User: A binder has to cover a protein's oily patches while giving nearby charges and backbone groups partners in place of water. How does that play out on the GYD domain-containing protein from Amycolatopsis, with a 75-residue minibinder?

Target: MAMRLQLVAGVEVLEEWADSATQAERNVLYEALFAIGDGSVFLIYDVFGDPEDISNFIILVKADLMVKIRVQRAESAFEILYVGTLDDDASAAIPEIAAEVEVDIDEA

Starting binder: SPSPYNEEEKEELFEIGKEIFKEIAAEQGVEPSPEQEKEAMDDVRKLIDAANVSWRRVIRKILNLIMFLIALMMN

Model: The binder mainly uses its third helix, which faces hydrophobic target residues such as F42 and F57, a stretch of strand backbone, and the acidic D46 and E100. All structures and binding effects here are computed, with none tested by experiment. Each variant is compared with the baseline, the best design so far.

User: Do the binder mutations R57→K, R60→M and M74→L together tend to improve or spoil binding?

Model: They are predicted to improve it, and this variant becomes the baseline. All three lie in helix 3. K57 keeps the salt bridge to target D46 but loses the one to E100. M60 also gives up target E100 while staying against E96, and L74 replaces packing against target R73 with a backbone hydrogen bond. These contacts do not readily explain the gain, and no single mutation can take the credit.

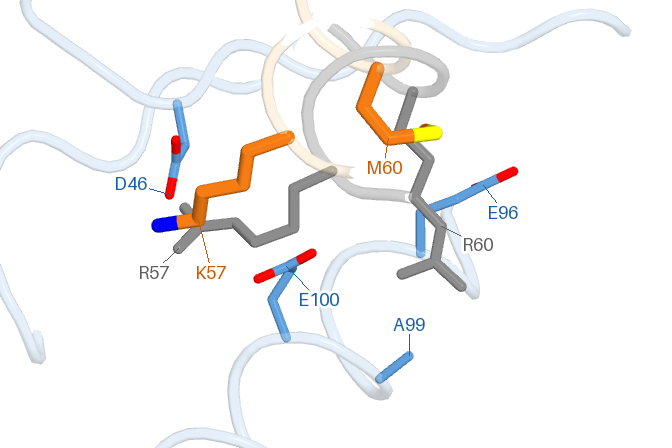
R57→K and R60→M near target D46, E96 and E100, with old side chains gray, new ones orange and target residues blue. Throughout, dashed lines are the polar contacts of just the one model drawn; the text follows the consensus of the predictions, so the two can differ.

User: Does F68→M weaken or strengthen the binder's grip?

Model: It strengthens the predicted grip, so M68 is carried forward. This helix 3 position sits among target M3, F42, F57 and V71. Methionine keeps those contacts and loses the ring's contact with target L5. A flexible, unbranched chain may settle into this hydrophobic pocket more easily than a rigid ring.

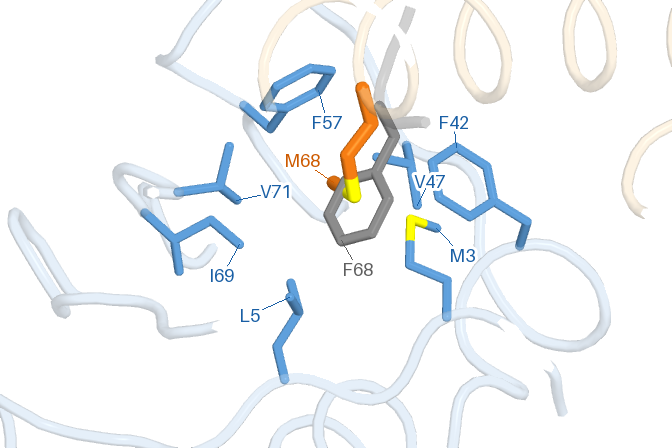
F68→M among target M3, L5, F42, F57 and V71.

User: Which way does affinity move with N75→Q?

Model: Predicted affinity stays about level, and the baseline keeps N75. At the binder's tip, asparagine hydrogen-bonds to target S55, whereas the longer glutamine rests against target R73 and bonds to its backbone. One polar attachment seems about as useful as the other.

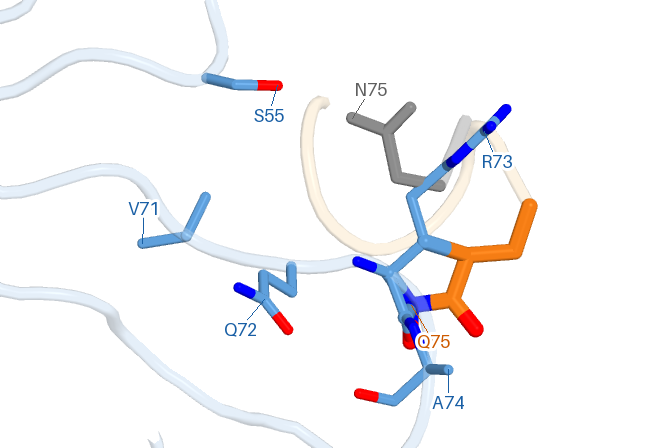
N75→Q near target S55, Q72 and R73.

User: What would you anticipate from Q28→F, N64→Y and N75→M?

Model: A decline in predicted binding, so none is kept. In helix 1, F28 touches target I54 as glutamine does. M75 trades the bond to target S55 for a backbone bond to R73. In helix 3, Y64 still lies along the target strand but lacks asparagine's hydrogen bonds to the backbone of V47 and G49. That loss is a plausible cause, though the mutations are not separated here.

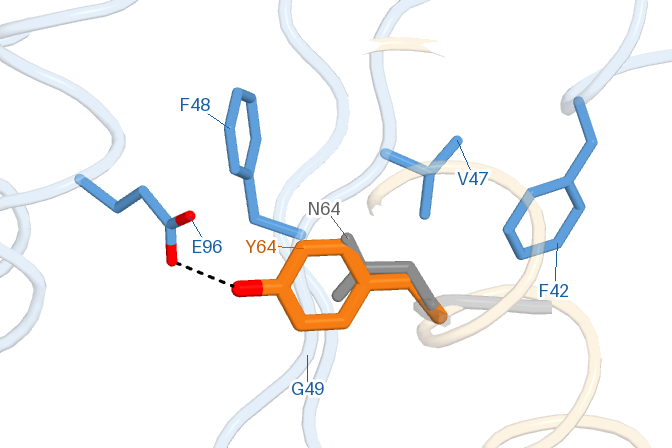
N64→Y beside target V47, F48 and G49.

User: Does M68→I tend to improve or spoil binding?

Model: It is predicted to spoil it badly. Methionine nestles against target M3, F42, F57 and V71, but with isoleucine no reliable bound arrangement emerges. The two are similarly hydrophobic and close in size, so shape is the likely issue: isoleucine branches right next to the backbone.

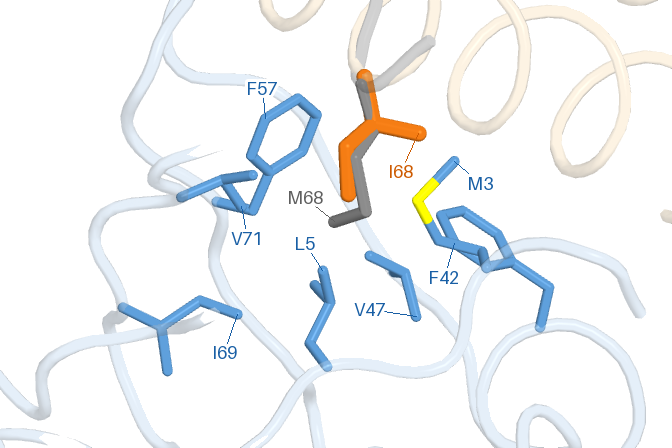
M68→I with target M3, F42, F57 and V71.

User: Do L47→W, K61→M and M73→Q weaken or strengthen the grip?

Model: They greatly weaken the modeled grip, leaving the binder's placement uncertain. In the baseline, L47 in helix 2 meets target F42 and L43, while binder M73 only grazes target R73. K61 in helix 3 pairs with target D46 and hydrogen-bonds to the backbone of F42 and Y45. Methionine cannot replace those bonds, and tryptophan may crowd its neighbors, but the blame cannot be assigned.

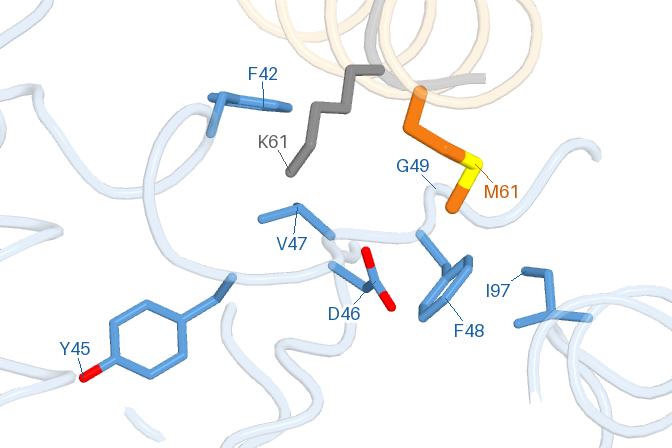
K61→M near target F42, Y45 and D46, with the variant overlaid on the earlier design's pose.

User: In which direction does N64→Q move affinity?

Model: Downward, in the prediction. Asparagine bonds to the target backbone at both V47 and G49. Glutamine keeps the G49 bond and adds contact with target F42, but loses the V47 bond. The amide is the same, so the extra carbon probably puts it out of step with the strand.

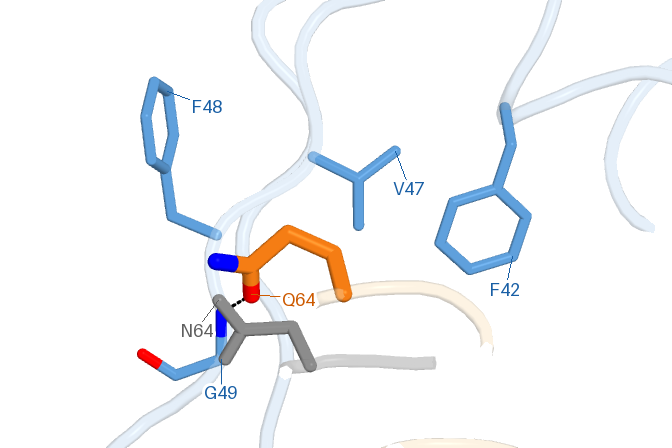
N64→Q beside target F42, V47, F48 and G49.

User: What outcome would you expect from L47→V?

Model: Essentially no change in predicted binding, and L47 stays. Leucine lies against target F42 and L43, while the shorter valine only brushes M1 and L43. Binder A50 also loses target L43, but binder D43, K46 and L65 gain contacts at the target's N-terminus, which may compensate.

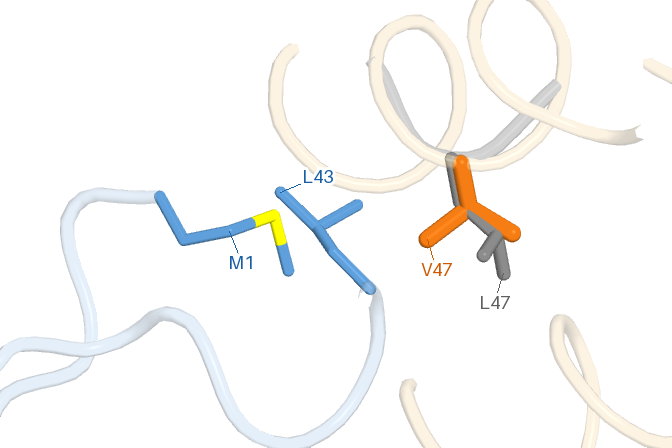
L47→V near target M1 and L43, with the old binder overlaid on the new pose.

User: Is L74→E likely to improve binding or spoil it?

Model: It is expected to spoil it severely, and no dependable complex is predicted. L74 makes only glancing contact with target I54 and R73, so lost packing hardly explains this. An added negative charge may be unwelcome on such an acidic target, but that is conjecture.

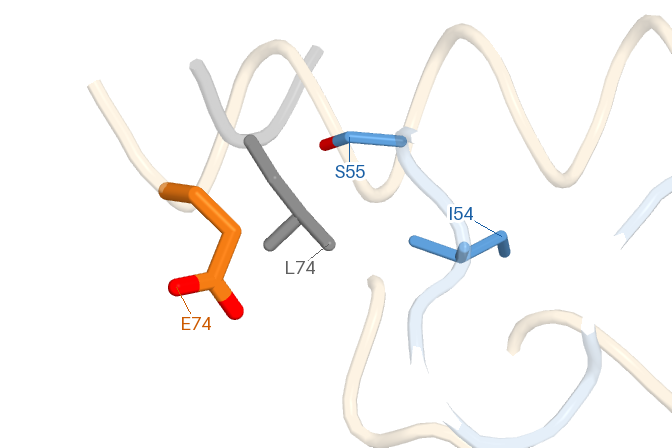
L74→E near target I54 and S55, with the variant placed on the earlier design's pose.

User: Does M68→Y loosen or tighten the grip?

Model: It loosens the predicted grip sharply. Tyrosine still reaches target F42, F57 and V71, exchanging M3 for L5, and binder L63 gains contact with target V101. The pocket is occupied, but perhaps at the cost of fitting a stiff ring and a polar hydroxyl among oily side chains.

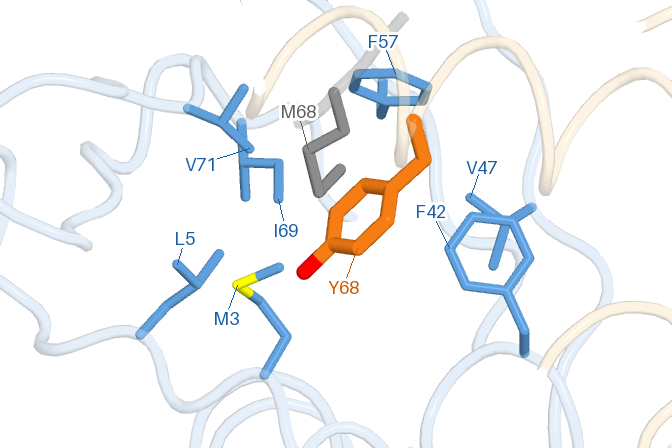
M68→Y among target L5, F42, F57 and V71.

User: Where does affinity go with D43→Y, M68→V and L74→H?

Model: Far downward in the prediction, with no trustworthy placement. In the baseline, D43 in helix 2 scarcely meets target A2, and binder L74 is similarly peripheral, whereas M68 fills the hydrophobic pocket. Short, branched valine is a natural suspect given the isoleucine result, although the other mutations may contribute.

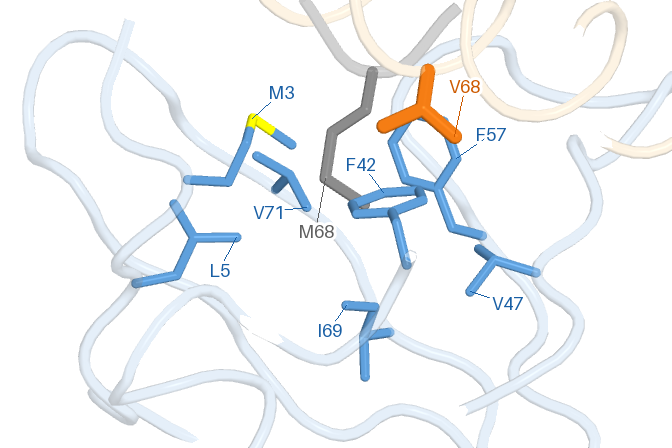
M68→V with target M3, F42, F57 and V71.

User: What would you anticipate from M60→R?

Model: A steep decline in predicted binding, with no settled bound arrangement. M60 has no consistent target contact in this baseline, and arginine pairs with target E100 in the starting design, so the contacts do not explain the result. Restoring a residue may act differently once other positions have changed.

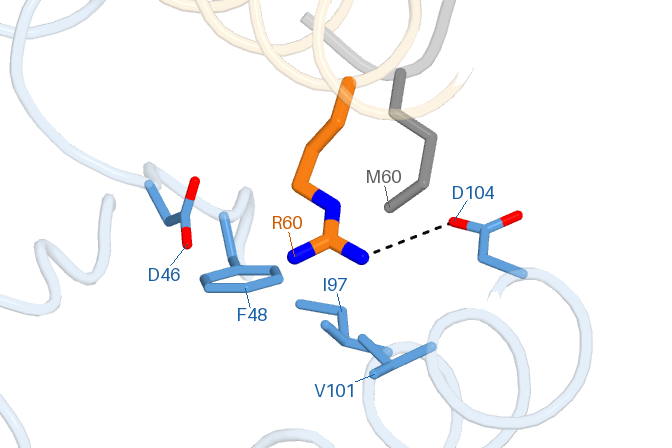
M60→R with target D46, F48, V101 and D104.

User: Do L47→Y, M67→T and L72→W tend to help or harm binding?

Model: They are predicted to harm it greatly, and the binder cannot be placed reliably. Each alters hydrophobic packing: binder L47 against target F42 and L43, binder M67 against a patch including target P51, I54 and F57, and binder L72 against target M3, L5, V71 and Q72. The large rings may crowd the interface, and threonine suits helices poorly, but their effects cannot be separated.

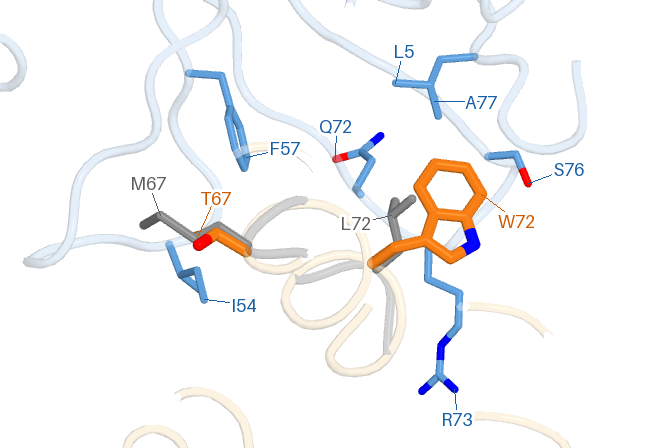
L72→W and M67→T near target L5, I54, F57 and Q72, with the variant overlaid on the earlier design's pose.

User: Does L72→D weaken or strengthen the grip?

Model: Neither, as the modeled grip is essentially unchanged, and L72 stays. Near the end of helix 3, aspartate keeps contact with target M3 but gives up L5, V71 and Q72. It instead hydrogen-bonds to target S76 and the backbone of E75 and S76, with a main-chain bond to A74. These polar contacts seem to offset the lost packing.

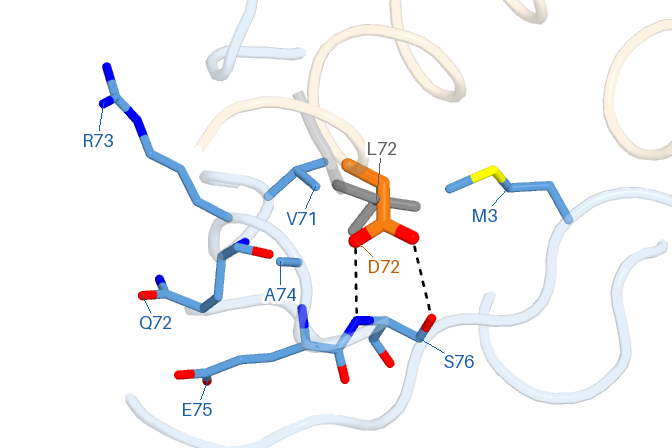
L72→D near target M3, A74, E75 and S76.

User: Which way does affinity move with L72→K?

Model: Predicted affinity moves downward. Lysine gives up the same packing as aspartate and also bonds to target A74 and S76, but lacks the bonds to the backbone of E75 and S76. Its side chain cannot accept hydrogen bonds, which may leave the loss less well repaid.

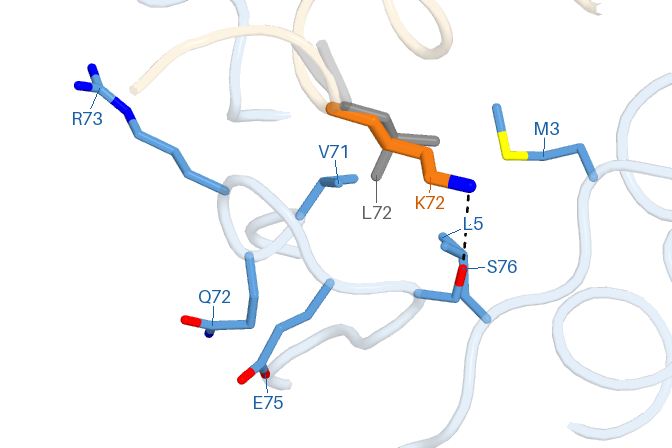
L72→K near target M3, L5 and S76.

User: What outcome do you expect from R56→V?

Model: A decline in computed binding. R56, early in helix 3, forms a salt bridge with target E100, whereas valine finds no lasting partner. Reaching that acidic helix probably takes a long, positively charged side chain.

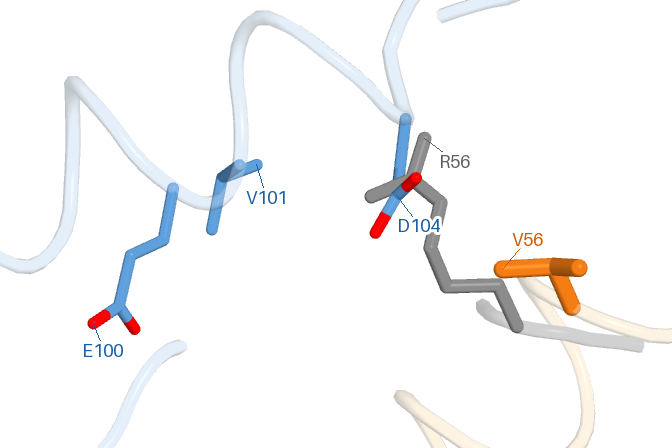
R56→V near target E100, V101 and D104.

User: Does M67→K tend to improve or spoil binding?

Model: It is predicted to improve it, and K67 joins the baseline. From helix 3, methionine touches target G49, D50, P51, I54 and F57, while lysine keeps only F57. Binder L69 gains target M3 and binder A71 gains target F57, as binder I70 leaves target I54. The helix may seat differently, and a positive charge may suit the acidic target, though K67 shows no salt bridge.

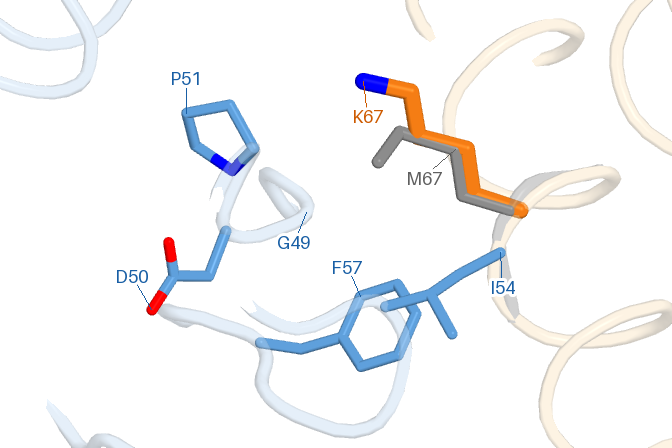
M67→K beside target D50, P51, I54 and F57.

User: Does N64→M weaken or strengthen the hold on the target?

Model: It weakens the predicted hold. Methionine lies against target F42, V47 and F48 but cannot make asparagine's bonds to the strand backbone. Binder A71 and L72 also lose target F57 and Q72, respectively. As with glutamine, extra packing seems a poor substitute for well-placed hydrogen bonds.

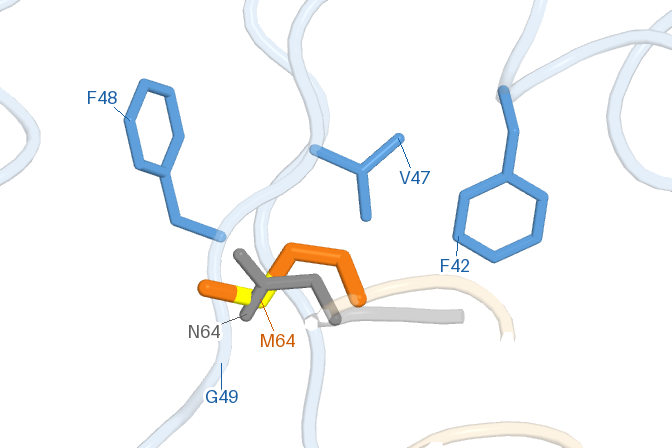
N64→M beside target F42, V47, F48 and G49.

User: In which direction does affinity move with M68→F?

Model: Sharply downward in the prediction, so M68 stays. Phenylalanine keeps methionine's partners and adds target L5, while binder L72 loses target Q72. Those small changes do not explain so large a drop, but the direction agrees with the earlier F68→M result and suggests that the ring fits less comfortably.

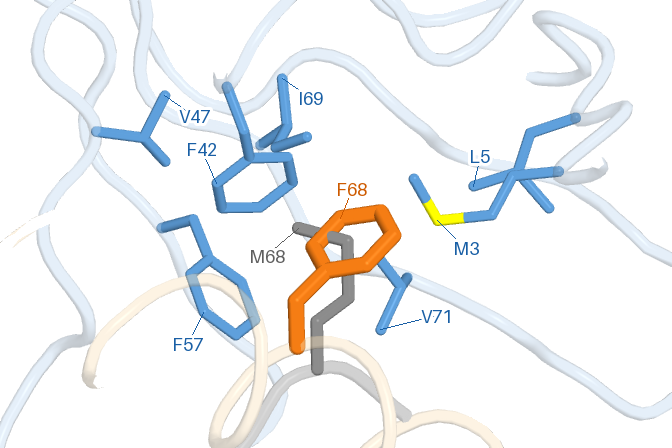
M68→F among target M3, L5, F42, F57 and V71.

User: Which design is best overall?

Model: The one carrying R57→K, R60→M, M67→K, F68→M and M74→L. It is predicted to bind far better than the starting design, and its interface is modeled with confidence.

Final binder: SPSPYNEEEKEELFEIGKEIFKEIAAEQGVEPSPEQEKEAMDDVRKLIDAANVSWRKVIMKILNLIKMLIALMLN

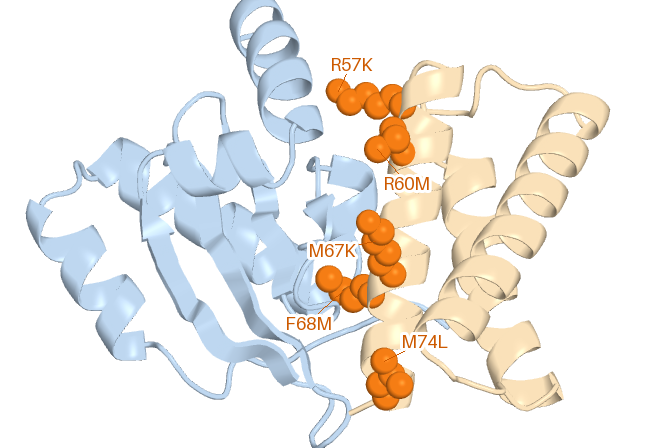
The whole final complex, with the target pale blue, the binder pale orange and side chains that differ from the start as orange spheres.

User: What does this target want from a binder?

Model: The predictions favor a helix that combines a well-fitted hydrophobic contact with precise hydrogen bonds. At binder position 68, flexible methionine suits the pocket of target M3, F42, F57 and V71 better than the aromatic or branched residues tried. At 64, they favor asparagine, which bonds to the target backbone at both V47 and G49.

Around that center, they favor long, positive side chains. Binder R56 pairs with target E100, binder K57 with target D46 and D104, and binder K61 with target D46, while binder K67 lies against target F57. Positive charge is not welcome everywhere, since methionine is preferred to arginine at 60, and leucine or aspartate to lysine at 72.

The binder tolerates valine at 47 and glutamine at 75. The predictions argue against rings or branching next to the backbone at 68, longer replacements at 64, removing the salt bridge at 56, and glutamate at 74.